User: The target is a bacterial TfoX N-terminal domain-containing protein.

Target sequence: MTLDRRFASVSANLVAQDPAVEQGRMLHAPGLKISGKFFAFASREDLYVKLPAARVHELLDSGAGRPCEIRKGSPMREWIRLDPIDEDACVAYVNEARDFVARQPRR

Starting antibody Fv, each chain numbered sequentially: VH: EVQLQESGPSLVKPSQTLSLTCSVTGVSIEDDQWNWIRKFPGNKFEYMGYINLVGYTGYNPSLKSRISFTRDTSKNQFYLKLNSVTTEDTATYYCAIGIADIWGAGTTVTVSS VL: DVVMTQSPVSLPVSLGDQASISCRSSQSLLNSDGYTALHWFLQKPGQSPKLLIYKVSNRASGVPDRFSGSGSGTDFTFKISRVEAEDLGVYFCFQVYEDTATFGGGTKLEIK

Predicted starting complex, target first:
């Protein structure tokens, strides 16, 4: 099962479970929003999630993730690119990102 | 409410670089995908490409060698550069958010000697 | 390379008539995740395009229920059940499939 298909399944389940979560879509990538903000999306077989900067740093240091870079040497502080080993890992990252973004002030 | 406004030159000479700005209010440009679209004389639209919330770009293959997008999050703006323009680049240029659900007002650019 | 063929180019109608606009793609628009990114826009004279229908059949917020969309695969239809004077303008389909996005050629709705 590809990541893109796995994310579609994870997304459908989360939207069904949590009324605050909605599907969003960038033009070429499916994603998930809470309170009007993206917290996860899948693109080209990678999972992208928004997490606290310290957590991103942990995942980069452990090698579990790779940086999201606009240009070389300039990574996003609160976004990380992941290749989860299975559906349970994908669910865990997506839930962690949802919880992080849900705590952010709306105002 | 989200609003987008294009700005830039109305006249550009052939072989020059066209530079346009999209100014955004009502949402941070870091929170969504942003698109450039143009409309030629005769009501023909062309999707030019995107820059997404993590900075990845995707360009129309017909423009890929000449086009680039950048952004400045401190100004809440994103930018189009189109190199080596010809008269065939004469169009109204629009920026748009997301799945093109909200568009800017458009800015008309004429490429002429 | 996805080519969108939109018909008719011009659609003259009387007020109260049904209007029907077709878009056909050169290949299936069904994505690997099971959704179809086919959208319909209206551009009125002097205005920016406005999204009417997204993902084949979903009306955008504030769009009256006289507007509808349907279709699958390569064939898509947009309908107005009873045309009103405010509906005049140019209608476009717009598709997104993998790394490509293409507009249809447009249909001018003209009120007699």
């Amino acid at each position: 099962m590809t990541l893109d298909r796995r994310f579609a399944s994870v997304s459908a389940n989360l939207v069904a479970q949590d009324p605050a979560v909605e599907q969003g879509r960038m033009l070429h990538a499916p994603g998930l929003k809470i309170s009007g903000k993206f917290f996860a999306f899948a693109s080209r077989e990678d999972l992208y999630v928004k997490l606290p900067a310290a957590r991103v740093h942990e995942l980069l240091d452990s090698g579990a993730g790779r940086p999201c870079e606009i240009r070389k040497g300039s990574p996003m502080r609160e976004w990380i690119r992941l290749d989860p080993i299975d559906e349970d890992a994908c669910v865990a990252y997506v839930n962690e990102a949802r919880d992080f973004v849900a705590r952010q002030p709306r105002r | 409410e989200v609003q987008l406004q294009e700005s830039g030159p109305s006249l550009v000479k052939p072989s020059q670089t066209l530079s346009l700005t999209c100014s955004v209010t009502g949402v941070s440009i870091e929170d969504d995908q942003w698109n450039w679209i143009r409309k030629f004389p005769g009501n023909k639209f062309e999707y030019m490409g995107y820059i997404n919330l993590v900075g990845y770009t995707g360009y129309n293959p017909s423009l890929k060698s000449r086009i680039s997008f950048t952004r400045d999050t401190s100004k809440n703006q994103f930018y189009l550069k189109l190199n080596s323009v010809t008269t065939e680049d004469t169009a109204t240029y629009y920026c748009a958010i997301g799945i093109a659900d909200i568009w800017g007002a458009g800015t008309t650019v004429t490429v002429s000697s | 390379d996805v080519v969108m063929t939109q018909s008719p180019v011009s659609l003259p109608v009387s007020l109260g008539d049904q209007a029907s606009i077709s878009c056909r793609s050169s290949q299936s628009l069904l994505n690997s995740d099971g959704y179809t990114a086919l959208h319909w826009f209206l551009q009125k004279p002097g205005q920016s395009p406005k999204l009417l229908i997204y993902k084949v059949s979903n009306r955008a917020s504030g769009v009256p229920d006289r507007f509808s969309g349907s279709g699958s695969g390569t064939d898509f239809t947009f309908k107005i059940s009873r045309v009103e004077a405010e509906d005049l303008g140019v209608y476009f389909c717009f598709q997104v499939y993998e790394d490509t996005a293409t507009f249809g050629g447009g249909t001018k709705l003209e009120i007699k």

Reply: Every structure and binding outcome discussed here is a computational prediction, not a measurement.

User: VL V96 rests against target L27 and H28. What does V96S do?

Reply: The modelled interaction is about unchanged, so the start remains the baseline. Serine keeps the L27 contact and loses H28, suggesting that valine's extra hydrophobic surface adds little.

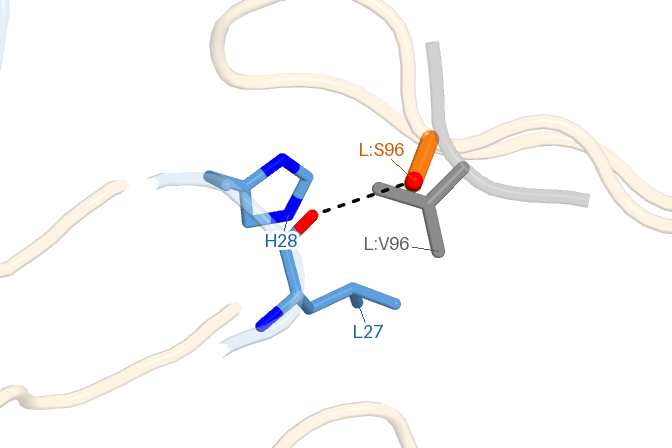
VL V96S with target L27 and H28; close-ups show old side chains in gray, new ones in orange and target residues in blue. Dashes in these pictures mark polar contacts in a single prediction; a bond that most other predictions lack is treated as absent in the text.

User: What about VH L53H and G55V with VL Y35W? L53 nestles among target M26, F38, F41 and W79, while G55 grazes target I70 and Y35 grazes L27.

Reply: This design underperforms in silico and yields no reliable structure. Polar histidine may suit that hydrophobic patch poorly, though either larger neighboring or light-chain replacement could also be responsible.

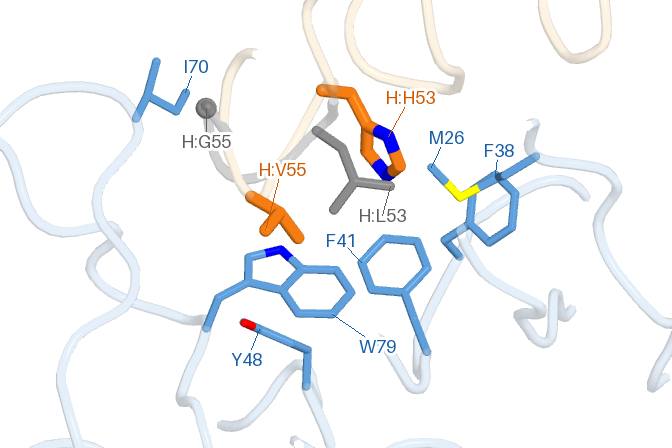
VH L53H and G55V with target M26, F38, F41, I70 and W79.

User: VL E98 brushes target H28. How does E98D fare?

Reply: It is computed to be roughly neutral and is not kept. The shorter acid still only skims H28, so there is probably little to gain or lose.

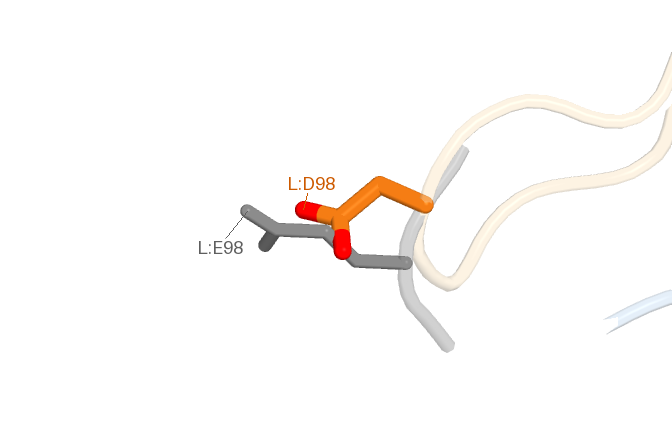
VL E98D, with no target residue close enough to draw.

User: Next come VH Q33E, I99L and A100L. Q33 lies against target M26 and L27, I99 against R25 and L27, and A100 has no stable contact.

Reply: The design outperforms in silico and becomes the baseline. E33 hydrogen-bonds to the target backbone at L27 and H28, L99 adds a backbone-to-backbone hydrogen bond with R25, and L100 reaches L27. A closer grip on this loop plausibly outweighs the lost salt bridge between VH D32 and target K33, though the swaps share the credit.

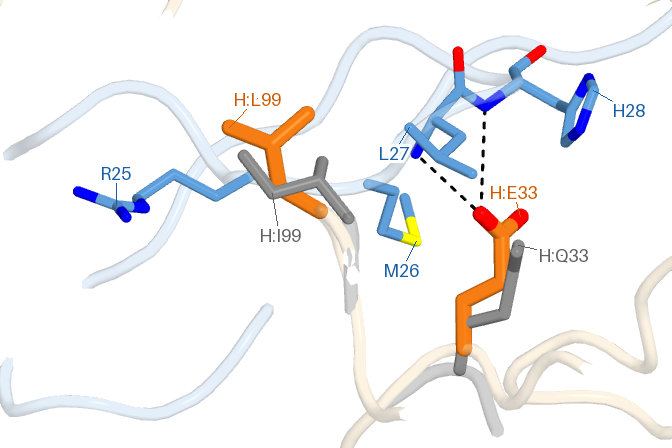
VH Q33E and I99L with target R25, M26, L27 and H28.

User: And VH E33Q and Y50L with VL S32R? E33 makes those backbone bonds, Y50 touches target H28 and hydrogen-bonds to R44, and S32 grazes target R5.

Reply: By the model, this is far less likely to bind, and no dependable pose emerges. Glutamine is a weaker hydrogen-bond acceptor than glutamate, leucine lacks tyrosine's ring and hydroxyl, and arginine could repel R5. Any of these might contribute.

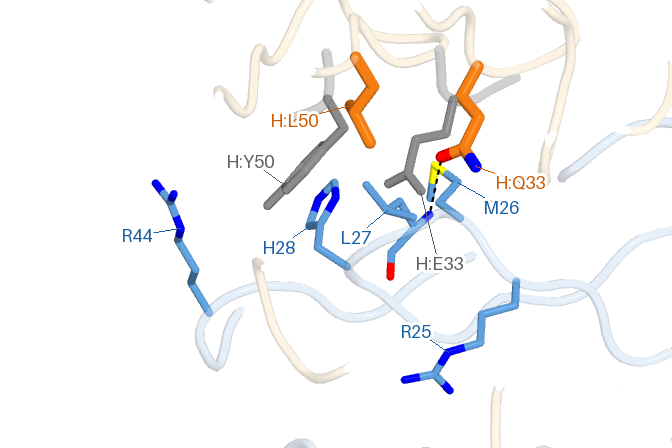
VH E33Q and Y50L with target M26, L27, H28 and R44.

User: What about VH G98S, L99F and L100E? G98 skims target R25 and L27, L99 holds both, and L100 touches L27.

Reply: The modelled interaction gets weaker. E100 forms a salt bridge with R25 but leaves L27, F99 touches L27 but loses the R25 backbone bond, and S98 only grazes R25. The new charge pair apparently cannot replace the leucines' fit.

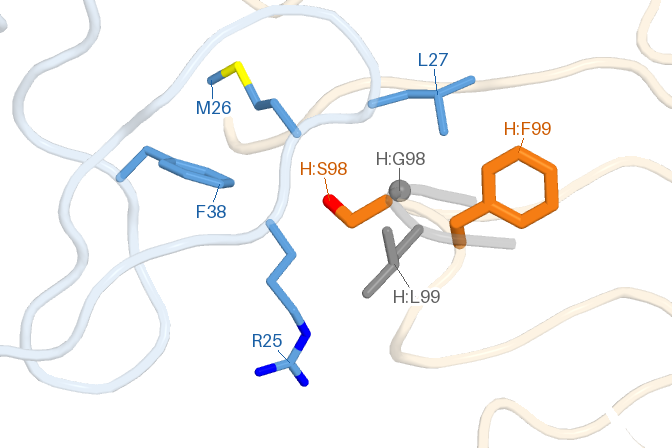
VH L99F and G98S with target R25, M26 and L27.

User: Consider VH D32M, E33T and Y56R. D32 lightly contacts target M26, K33 and F38, E33 bonds to the loop backbone, and Y56 leans on target Y48.

Reply: This is computed to be highly unfavorable, with no trustworthy pose. Threonine is probably too short for E33's bonds, and arginine gives up an aromatic pairing, but the effects cannot be separated.

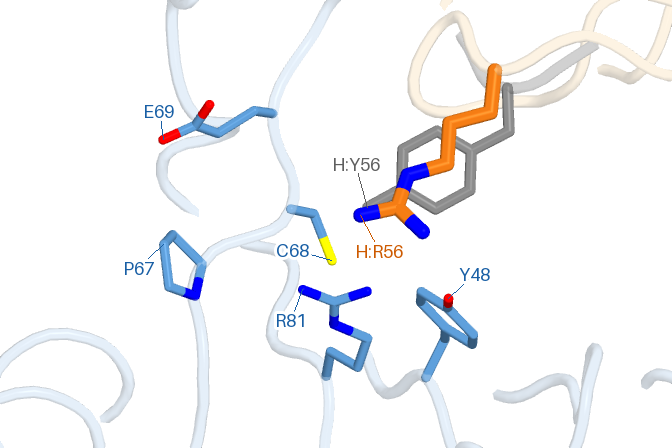
VH Y56R laid onto the earlier design's pose, with target Y48, P67, C68, E69 and R81.

User: VL A60 has no steady contact. What happens with A60E?

Reply: The modelled interaction gets much stronger, making this the baseline. Glutamate forms a salt bridge with target R25, while VL Y54 loses its contact with that arginine. This swap comes alone, so the gain is its own, most likely through charge pairing.

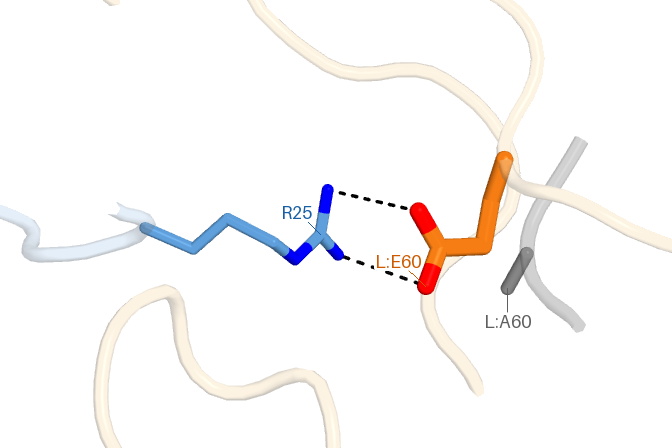
VL A60E with target R25.

User: How about VH D31S and L53M with VL V96L? D31 grazes target F38, L53 sits in the hydrophobic patch, and V96 touches target L27.

Reply: It underperforms in silico. M53 keeps leucine's partners, L96 adds H28, and S31 gains contact with K37 and a backbone bond with F38. Those contacts don't explain the decline, but VL D99 loses its salt bridge with target R44, which might.

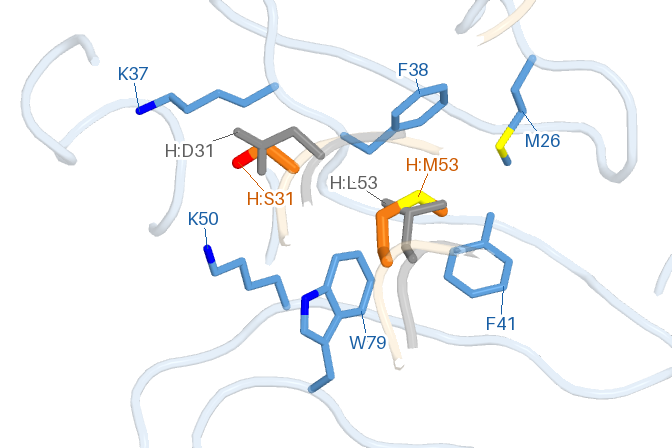
VH L53M and D31S with target M26, K37, F38, F41 and W79.

User: Now VH S28D with VL E60A and V96T? S28 has no stable partner, E60 pairs with target R25, and V96 touches L27.

Reply: The design is much less likely to bind, by the model. D28 finds no partner and T96 keeps L27. Losing the R25 salt bridge is the probable main cause, given design 8, and VH E33 also loses its bond to the H28 backbone.

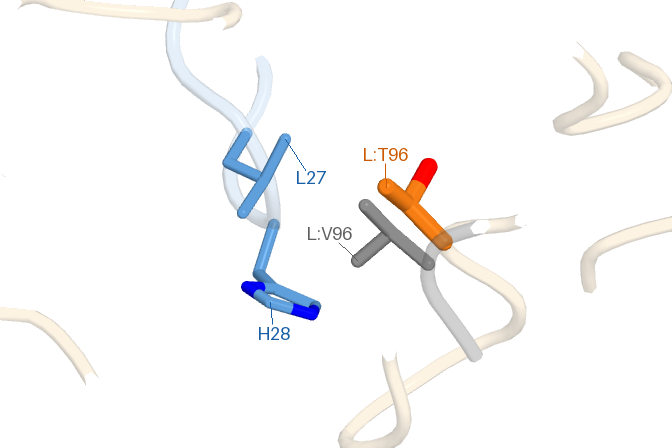
VL V96T with target L27 and H28.

User: What of VH Y50I with VL Y35R and D99Y? Y50 rests on target H28, Y35 has no steady contact here, and D99 pairs with target R44.

Reply: It underperforms badly in silico. I50 still touches H28, R35 skims H28 through P30, and Y99 lies against H28 and R44, trading the salt bridge for a bond to R44's backbone. VH E33 loses its H28 bond and VH L100 leaves L27, suggesting a loosened hold on the loop.

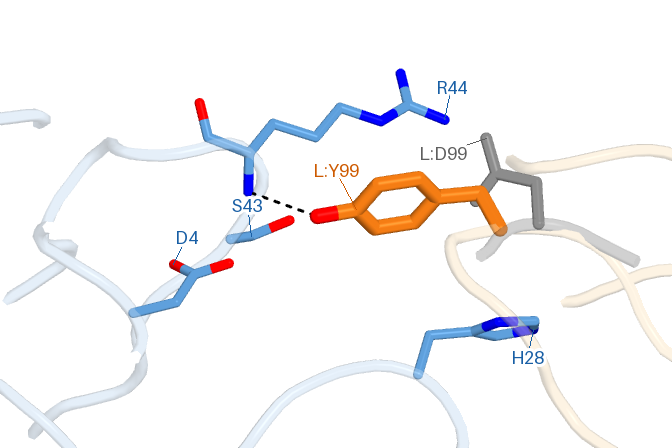
VL D99Y with target D4, H28, S43 and R44.

User: And VH G26N and Y50L with VL F94W? G26 makes no lasting contact, Y50 touches target H28, and F94 touches L27.

Reply: The modelled interaction gets far weaker. N26 engages nothing, W94 keeps L27, and L50 shifts from H28 to L27. H28 also loses its contacts with VH E33 and Y47, so the tyrosine may help seat it, although the bulkier tryptophan could interfere too.

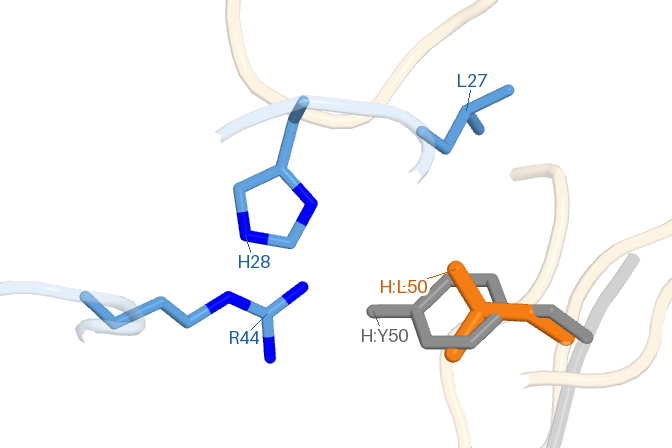
VH Y50L with target L27, H28 and R44.

User: Take VH S28D and I29V with VL E98D. S28 and I29 have no steady contacts, and E98 brushes target H28.

Reply: The combination is computed to be favorable and becomes the baseline. D28 forms a salt bridge with target R107, D98 makes a backbone hydrogen bond with H28, and V29 contacts nothing. The bridge is a plausible cause, but context matters: D28 found no partner in design 10, and E98D alone was neutral.

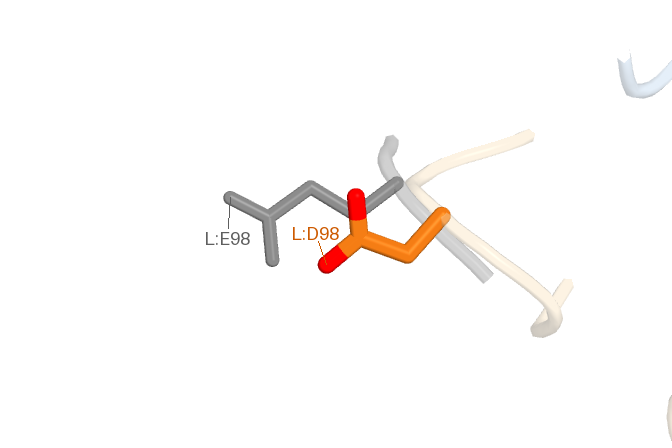
VL E98D, with no target residue near enough to show.

User: What about VH G55A with VL V96S and D99E? G55 grazes target I70, V96 touches L27 and H28, and D99 pairs with R44.

Reply: It performs about the same in silico, so the baseline stands. A55 settles against I70 and E99 preserves the salt bridge, while S96 and VL D98 lose their H28 contacts. Small gains and losses may cancel.

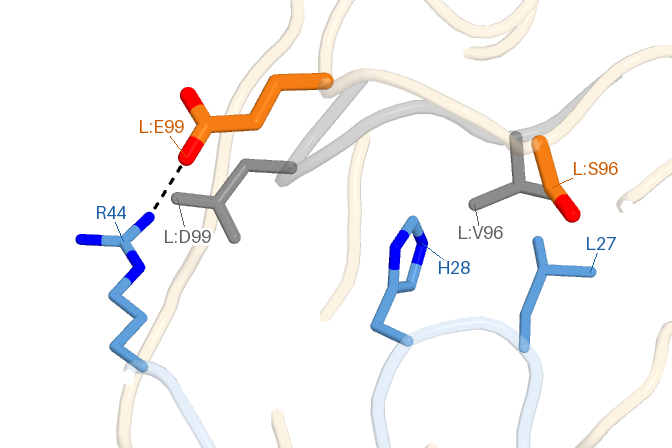
VL V96S and D99E with target L27, H28 and R44.

User: Then VH E30D and G55A with VL Y35I? E30 and Y35 lack stable contacts, and G55 skims target I70.

Reply: By the model, this design is more likely to bind, and it becomes the baseline. D30 forms another salt bridge with R107, A55's methyl meets I70, and I35 makes no steady contact. VH D31 also bonds to the F38 backbone. Since G55A brought no net gain in design 14, D30 may matter more, but neither is isolated.

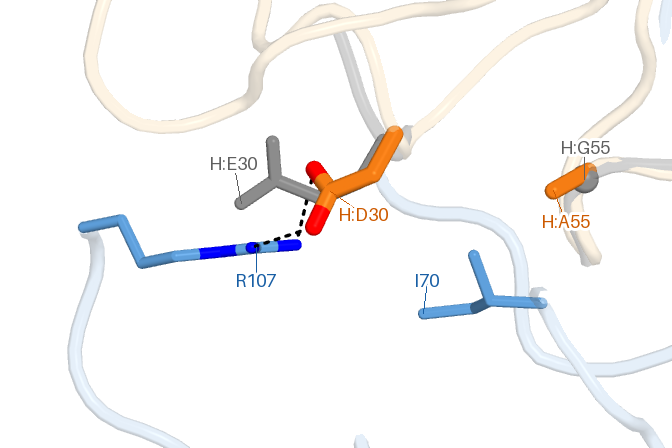
VH G55A and E30D with target I70 and R107.

User: How do VH D28Y and Y50Q with VL E60Q fare? D28 now pairs with target K37 and R107, Y50 touches H28, and E60 pairs with R25.

Reply: They are computed to be strongly unfavorable. Y28 bonds to R107's backbone, Q60 hydrogen-bonds to R25, and Q50 stays on H28, but VH E33 loses its hold there. Neutral hydrogen bonds seem poor substitutes for the salt bridges.

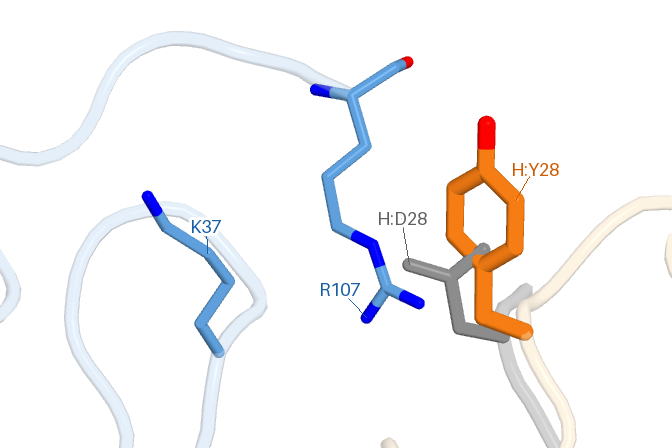
VH D28Y with target K37 and R107.

User: Which design is best overall?

Reply: Design 15, which far outperforms the start in silico and has a confidently predicted interface. It carries VH S28D, I29V, E30D, Q33E, G55A, I99L and A100L, plus VL Y35I, A60E and E98D.

Its sequence: VH: EVQLQESGPSLVKPSQTLSLTCSVTGVDVDDDEWNWIRKFPGNKFEYMGYINLVAYTGYNPSLKSRISFTRDTSKNQFYLKLNSVTTEDTATYYCAIGLLDIWGAGTTVTVSS VL: DVVMTQSPVSLPVSLGDQASISCRSSQSLLNSDGITALHWFLQKPGQSPKLLIYKVSNRESGVPDRFSGSGSGTDFTFKISRVEAEDLGVYFCFQVYDDTATFGGGTKLEIK

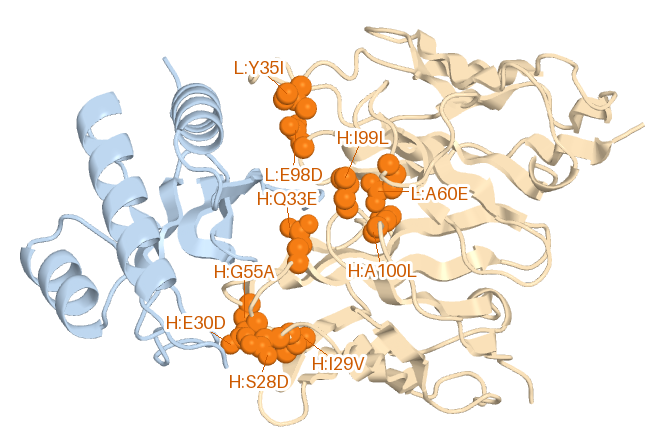
The final complex, with the target in pale blue, the binder in pale orange and side chains that differ from the start as orange spheres.

User: What does this target want from a binder?

Reply: The predictions favor acids facing its basic residues. The clearest case is VL E60 at target R25, supported by an acid at VL 99 for R44 and aspartates at VH 28 and 30 around R107 and K37.

They also favor a close grip on the target's R25–H28 loop: VH E33 for backbone hydrogen bonds, leucines at VH 99 and 100, VL F94 against L27, and VH Y50 against H28. Hydrophobic VH L53, V54, A55 and Y56 cover the neighboring surface, including target F38, F41, Y48 and I70, while VL 96 tolerates serine.

The predictions argue against neutralizing those acids or replacing VH E33, Y50 or L53, although that evidence comes from combined swaps. Extra contacts are not enough if they cost an established salt bridge or the hold on the loop.